Interviewer: The target is the response regulator protein TodT, from Planctomycetaceae: MQRLQKLPEYYQPRVYIVEDDEAVRDSCAMLIQSSGLSVEAFSSAEEFLRSTAADSCGCLLTDLQLTGCNGLELLKQMKSAGYRLPAILVSGSLDPTTTGCAVEEGAFAILEKPYPVQSLREAVITAIENDSQQRTCK

The starting design is a 67-residue minibinder: NQLEVPVLGEIFVLRPVDGGYEVYLERNPEISFRKKTKEAGMRFLSHIITMFLLNGDEVEVRERPLQ

Computed backbone of the complex, before any changes:
Amino acid sequence: MQRLQKLPEYYQPRVYIVEDDEAVRDSCAMLIQSSGLSVEAFSSAEEFLRSTAADSCGCLLTDLQLTGCNGLELLKQMKSAGYRLPAILVSGSLDPTTTGCAVEEGAFAILEKPYPVQSLREAVITAIENDSQQRTCK
Amino acid sequence: NQLEVPVLGEIFVLRPVDGGYEVYLERNPEISFRKKTKEAGMRFLSHIITMFLLNGDEVEVRERPLQ
Repeated sequence: MQRLQKLPEYYQPRVYIVEDDEAVRDSCAMLIQSSGLSVEAFSSAEEFLRSTAADSCGCLLTDLQLTGCNGLELLKQMKSAGYRLPAILVSGSLDPTTTGCAVEEGAFAILEKPYPVQSLREAVITAIENDSQQRTCK
Repeated sequence: NQLEVPVLGEIFVLRPVDGGYEVYLERNPEISFRKKTKEAGMRFLSHIITMFLLNGDEVEVRERPLQ
């Protein structure tokens, strides 16, 4: 998908991945990099929050089920701390309560595992397009 | 009129390197990941294979020697 070539040149997005399973984390990172996007990946929500400024540009891809701070708690903390990154929440199991909580916390999209490669790529591209329209990145 | 939809496939390469294994994308080898064991490389690849198969795409994994 080449839609990202229409983004302003001054906008320099990064895809942030929070996933505690190394195999899943690395597979998502490789597939996103194959679309020409920069990636920064973390094994925990705490590491992401420590390492990533609130005004960072791009999108977040986070697993719902994380050891420690889970994906919904991460979204809450990001909202409180003024993060503007659109967040894509990933789960192996979705129910109406979890889906409702994710929407209430402002998740940009929700992906249920296992998902096709194009679903990942489309969600990321759409999130970045949204982020770009909402701001100017440093 | 018939519309021809391109089949999007990738080739992933598993190669031994000094101290472990490397998994890389053949069309852009700069996109690569190091793994300590062959098993870790295969677990990484199984996730990728699953996502491509769910998309209906072809995917190939190749093993290559150290050189």

Where do they meet?

Designer: The binder's helix, strands and loops cover a helical stretch of the target from E22 to S34, plus a neighbouring patch around P114 to Q118. Acidic E22 and D26 lie at one end, with hydrophobic M30, L31 and V117 further along. All structures and outcomes here are computed predictions, judged at the interface, rather than measurements.

Interviewer: Is F to Y at position 33, with I to V at position 48, likely to strengthen binding?

Designer: No, probably neutral. The binder's loop residue Y33 keeps its packing and adds a hydrogen bond to target Q33, while V48 still meets target S27 and L31. Contacts with target S34 disappear, perhaps offsetting any gain. The starting design remains the running best.

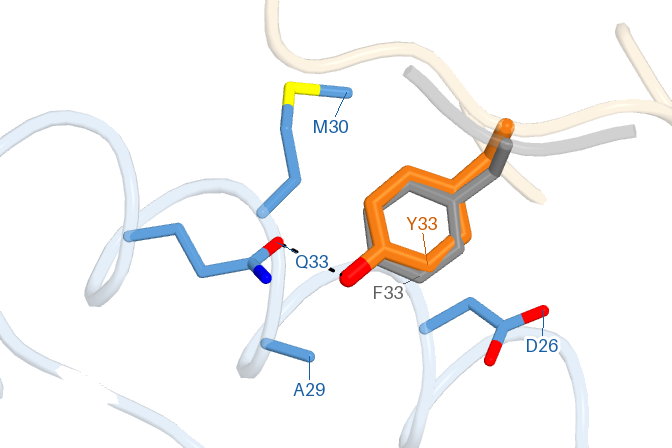
F to Y at position 33 near target D26, A29, M30 and Q33, with the old side chain gray, the new orange and target residues blue. These views use one predicted model apiece and draw its polar contacts as dashes; the discussion ignores those that don't recur across predictions.

Interviewer: My colleague thinks H to W at position 47 binds more poorly than the running best. Is that true?

Designer: No, it is predicted to bind more strongly. From the binder's helix, histidine touches target A23 and V24. Tryptophan gives up A23 but reaches S27, K113 and P114, so its broad ring plausibly helps by bridging both patches. This mutant becomes the running best.

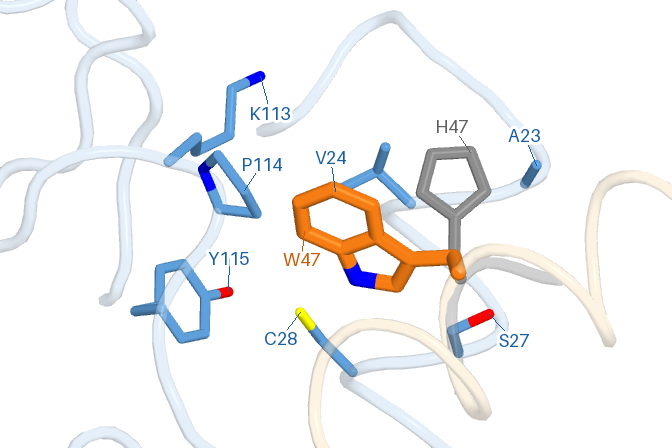
H to W at position 47, with target A23, V24, S27, K113 and P114.

Interviewer: Is F to Y at position 44, with M to Y at position 51, harmful or helpful?

Designer: Very harmful, the prediction suggests. No reliable complex emerges. The original helix residues lie against target M30 and L31, respectively, where hydroxyl groups may be hard to accommodate, but neither mutation can be singled out.

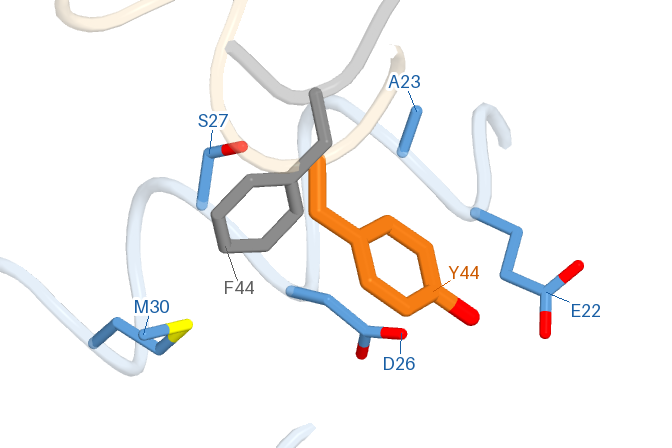
F to Y at position 44, with target D26, S27 and M30.

Interviewer: Is the mutant with I to T at position 31 and W to Y at position 47 worse than the running best?

Designer: Yes, far worse in the model. The binder's T31 loses target M30, and Y47 no longer reaches target K113 or P114. Both changes shrink hydrophobic coverage, a likely cost.

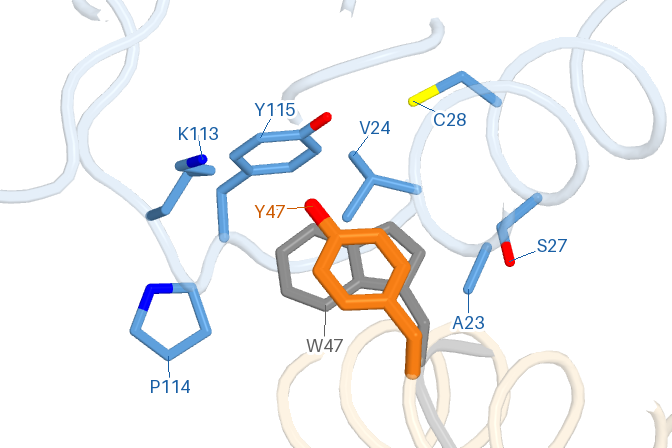
W to Y at position 47, with target V24, S27, K113 and P114.

Interviewer: Is R to F at position 27, with F to I at position 33, likely to strengthen binding?

Designer: No, it probably weakens it greatly. The binder's R27 only grazes target S34, and phenylalanine there finds no stable partner. Binder I33 keeps target D26 and M30 but drops A29. These modest changes don't explain so large a decline.

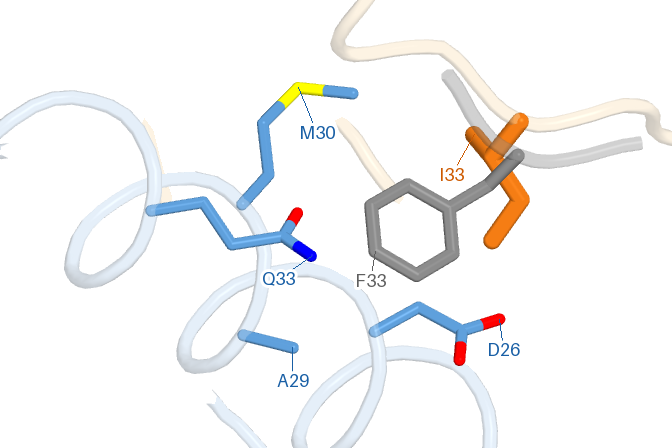
F to I at position 33, with target D26, A29 and M30.

Interviewer: Is my colleague right that R to Q at position 43, with I to M at position 48, binds more poorly?

Designer: Yes, much more poorly, as predicted. Binder Q43 nearly loses target A23. Binder M48 adds target M30 and L31, but the binder's F12 loses those same residues, so methionine may be displacing existing packing.

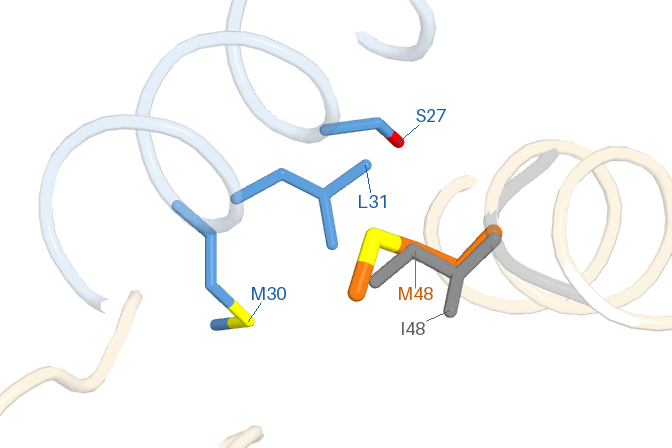
I to M at position 48, with target S27, M30 and L31.

Interviewer: Is F to L at position 33 harmful or helpful?

Designer: Neither, in the model. Leucine lets go of target A29 but holds D26 and M30, and binder V23 now touches M30 too. An aromatic ring seems optional here, though the running best keeps its phenylalanine.

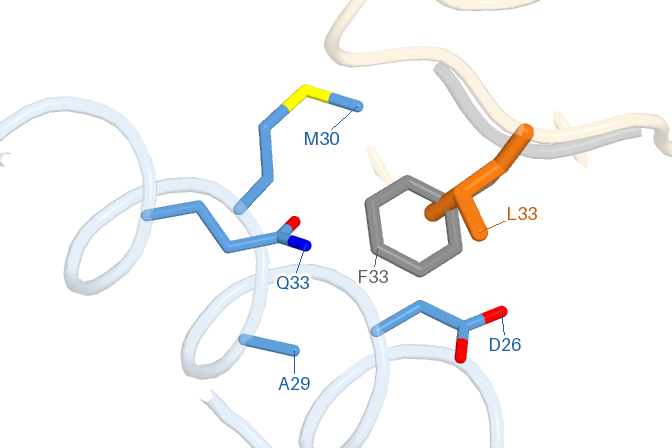
F to L at position 33, with target D26, A29 and M30.

Interviewer: Is W to Y at position 47, alone, worse than the running best?

Designer: Yes, it is predicted to be worse. Tyrosine touches only target A23 and V24, giving up the bridge to K113 and P114. The decline is smaller than when threonine at position 31 accompanies it, suggesting that mutation has its own cost.

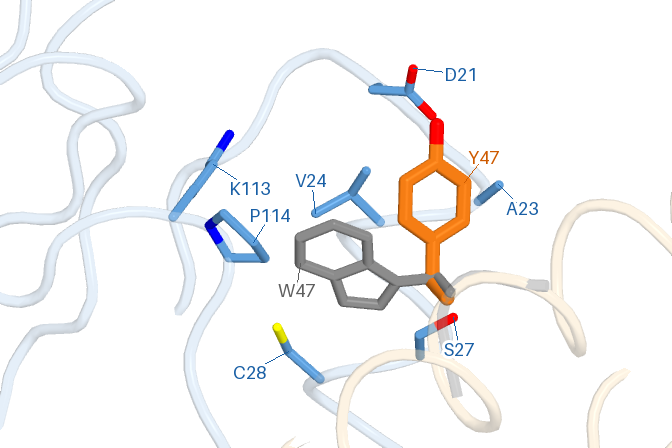
W to Y at position 47, with target A23, V24, K113 and P114.

Interviewer: Is L to F at position 54 likely to strengthen binding?

Designer: No, it probably weakens it severely, and no dependable binding arrangement is found. Leucine, on the binder's helix, rests against target P114, Y115 and P116. A rigid ring may not fit that proline-rich loop.

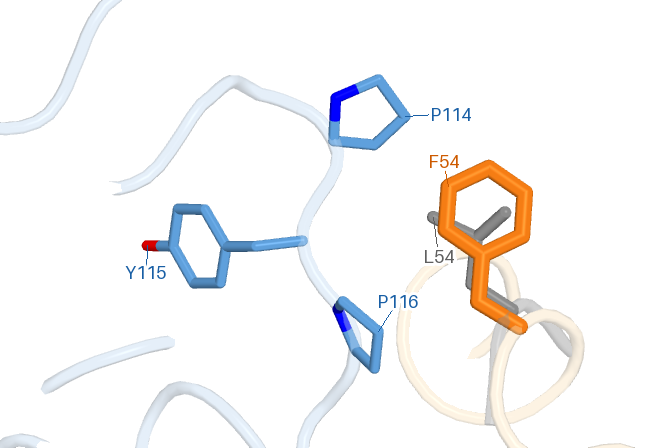
L to F at position 54, with target P114, Y115 and P116.

Interviewer: My colleague expects K to P at position 35, with F to M at position 44, to bind more poorly. Do you agree?

Designer: No, predicted binding is far stronger. Proline gives up the binder loop's salt bridges to target E22 and D26, while methionine keeps phenylalanine's contacts with target D26, S27 and M30. Binder V23 gains M30. A stiffer loop or a more adaptable side chain might help, but the contacts don't settle it. Both mutations enter the running best.

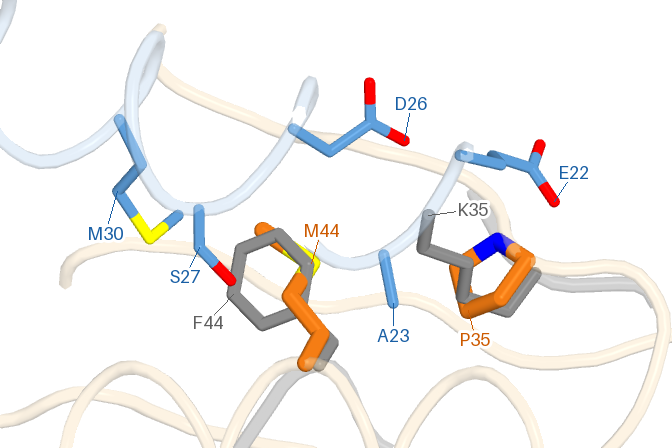
K to P at position 35 and F to M at position 44, with target E22, D26, S27 and M30.

Interviewer: Is F to V at position 52 harmful or helpful?

Designer: Harmful, the model suggests. Phenylalanine on the binder's helix covers target L31 and V117, whereas valine merely brushes V117. It seems too short to fill that hydrophobic space.

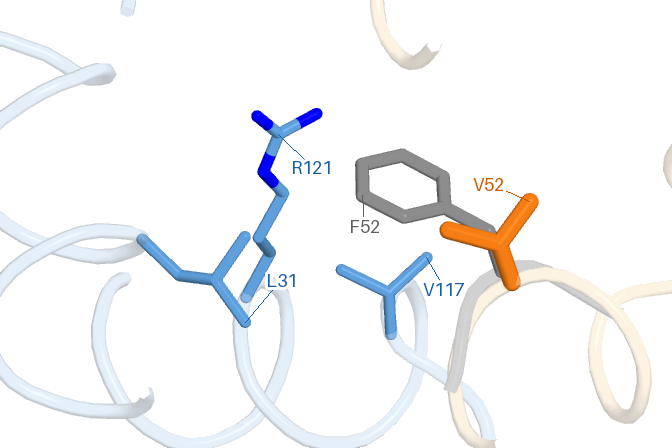
F to V at position 52, with target L31 and V117.

Interviewer: Is the mutant with F to Q at position 33 and F to K at position 52 worse?

Designer: Yes, predicted to be much worse. The binder's Q33 loses target A29, and its K52 loses target L31 and scarcely meets V117. Both put polar groups against hydrophobic surface, so either could be responsible.

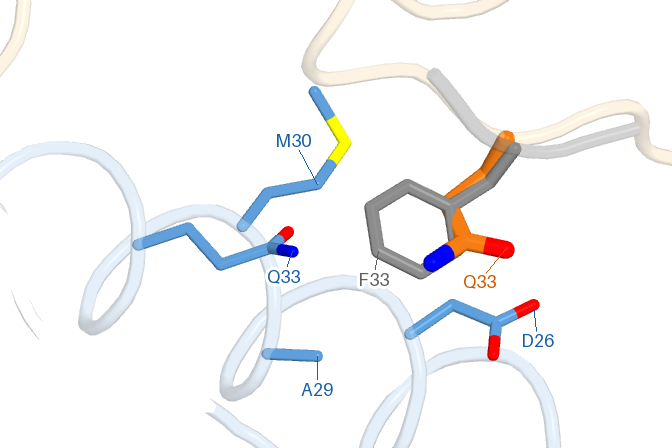
F to Q at position 33, with target D26, A29 and M30.

Interviewer: Is F to Y at position 33, with M to F at position 51, likely to strengthen binding?

Designer: No, it probably weakens it sharply. Binder Y33 again hydrogen-bonds to target Q33, and F51 keeps methionine's contacts while adding target P114. Binder M44 loses its hydrogen bond to target S27. Tyrosine is tolerated in another pairing, so I suspect strain from the ring at 51, though the contacts don't establish it.

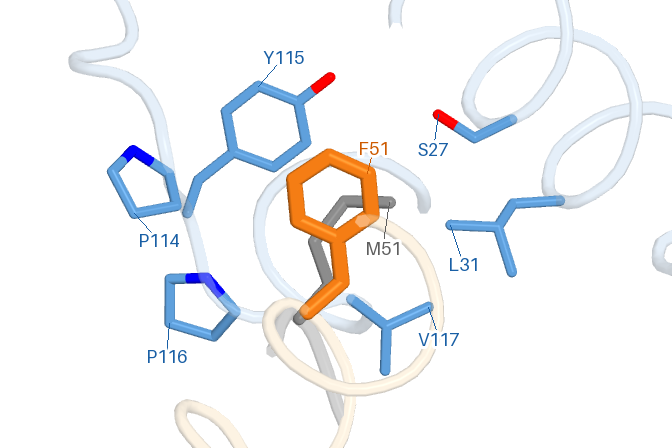
M to F at position 51, with target L31, P114, Y115 and V117.

Interviewer: Is it true, as my colleague thinks, that F to R at position 52 binds more poorly?

Designer: Yes, far more poorly in the prediction. Arginine keeps target V117 but loses L31 and brings positive charge near target R121. Lost packing and repulsion probably outweigh a new salt bridge from binder E10 to R121.

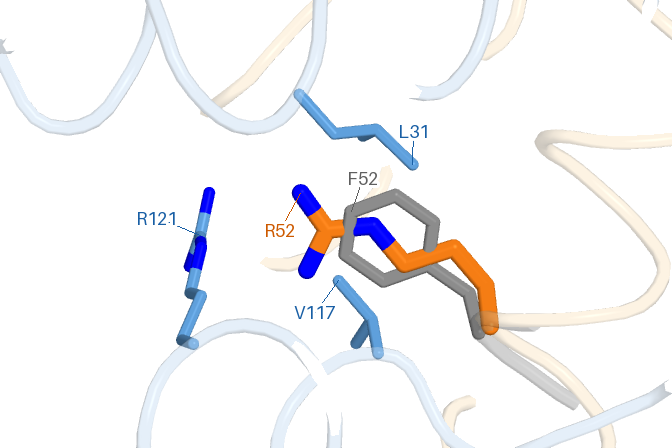
F to R at position 52, with target L31, V117 and R121.

Interviewer: Is A to I at position 40, with W to H at position 47, harmful or helpful?

Designer: Helpful, by the prediction. Where the binder's helical alanine hardly reaches target A23, isoleucine packs against both E22 and A23, and binder K36 gains a backbone hydrogen bond to E22. Histidine retreats to target A23 and V24. Since tryptophan beats histidine in the starting design, isoleucine may drive the gain, but it is never tested alone. This becomes the running best.

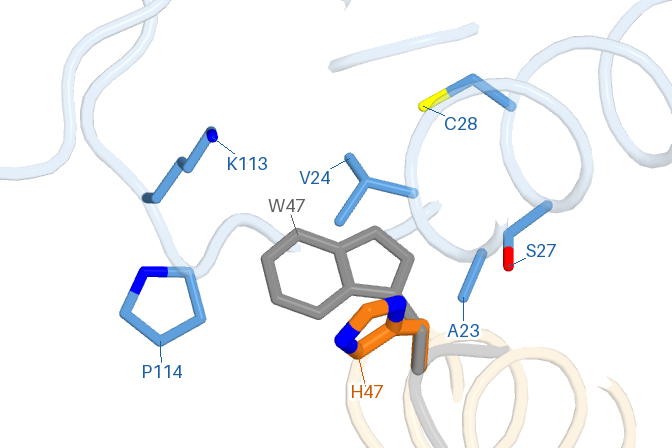
W to H at position 47, with target A23, V24, K113 and P114.

Interviewer: Is F to Y at position 33, with M to K at position 44, worse than the running best?

Designer: Yes, far worse as modelled. Binder Y33 trades target A29 for a hydrogen bond to target Q33. Lysine forms salt bridges with target E22 and D26, but binder K36 and I40 lose their hold on E22. The new charge pairs may not repay that disruption.

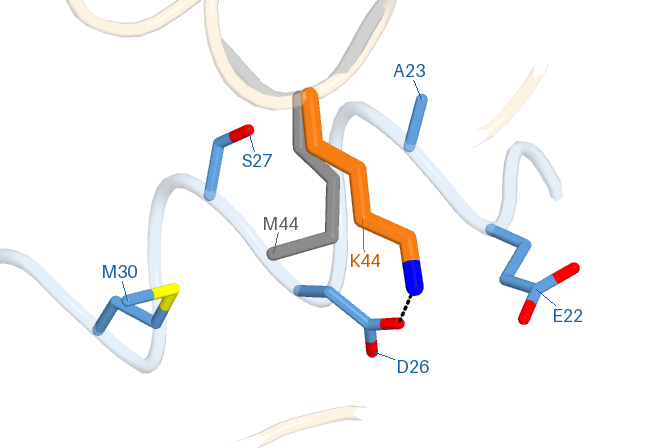
M to K at position 44, with target E22, A23 and D26.

Interviewer: Is I to L at position 31, with P to M at position 35, likely to strengthen binding?

Designer: No, probably neutral. The binder's leucine keeps target M30 and Q33 and adds S34, while methionine, like proline, only skims target E22. Binder I40 loses target A23. Gains and losses seem to balance, and the running best stands.

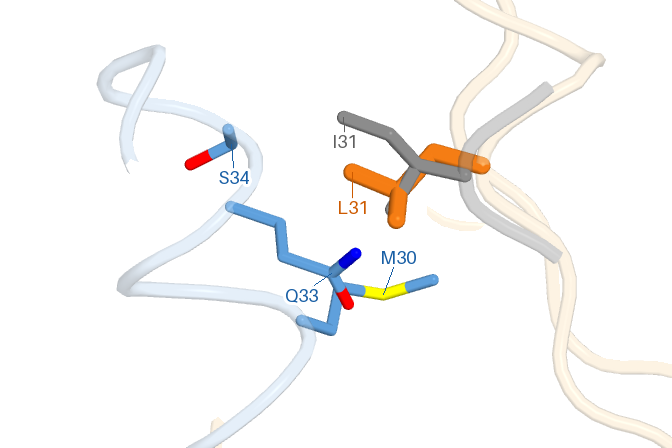
I to L at position 31, with target M30, Q33 and S34.

Interviewer: My colleague says I to A at position 48, with L to Y at position 54, binds more poorly. Is that so?

Designer: Yes, the predicted loss is large, with no trustworthy complex. Alanine likely leaves a gap over target S27 and L31, and tyrosine may crowd the target's P114 loop, as phenylalanine seems to. Their shares can't be separated.

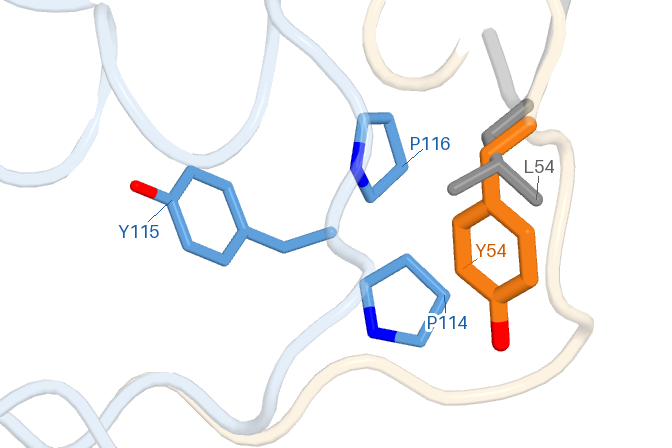
L to Y at position 54, with target P114, Y115 and P116.

Interviewer: Is M to S at position 44 harmful or helpful?

Designer: Very harmful, the model suggests. Serine hydrogen-bonds to the backbone of target A23 but loses D26, while binder L25 and F33 lose target M30 and A29, respectively. One hydrogen bond apparently can't replace a long nonpolar side chain.

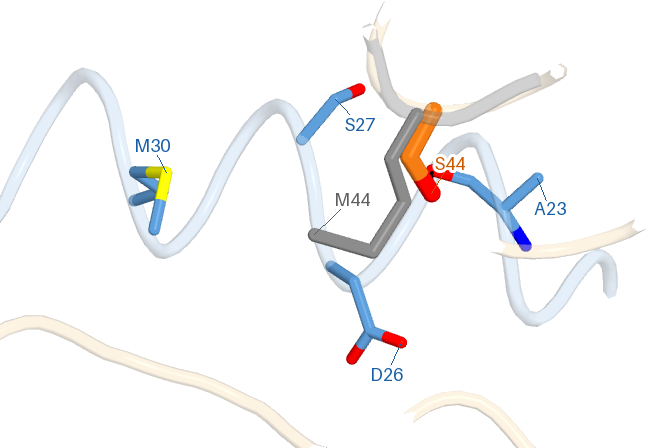
M to S at position 44, with target A23, D26 and M30.

Interviewer: Which design comes out best overall?

Designer: The one carrying P35, I40 and M44, with position 47 back at histidine. Its interface is confidently modelled, and it is predicted to bind far better than the start: NQLEVPVLGEIFVLRPVDGGYEVYLERNPEISFRPKTKEIGMRMLSHIITMFLLNGDEVEVRERPLQ

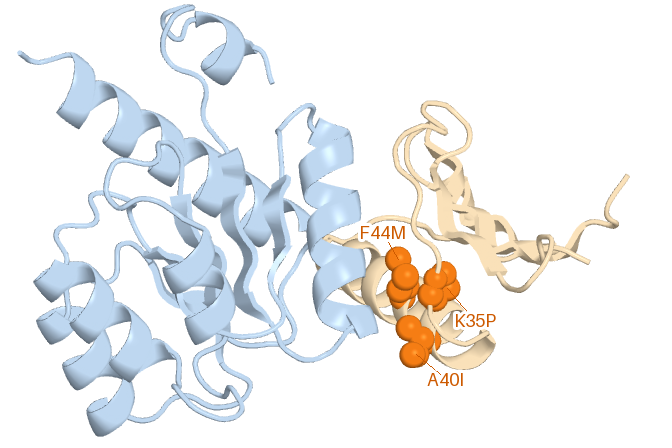
The final complex, with the target pale blue, the binder pale orange and side chains that differ from the start as orange spheres.

Interviewer: What does this target want from a binder?

Designer: The predictions favor well-fitted hydrophobic packing, largely from the binder's helix. That means isoleucine at 40 and methionine at 44 near target A23, a branched aliphatic residue at 48 and phenylalanine at 52 over target L31, and methionine at 51 and leucine at 54 against the target's P114 to V117 stretch. Position 47 takes tryptophan, or histidine alongside I40. The binder's loop positions 31 and 33 cover target M30 and tolerate leucine, while 35 needs no salt bridge.

They disfavor aromatic rings at 54 and probably 51, small or positively charged residues at 52, and serine or probably lysine at 44. Extra hydrogen bonds and salt bridges are not expected to make up for lost packing.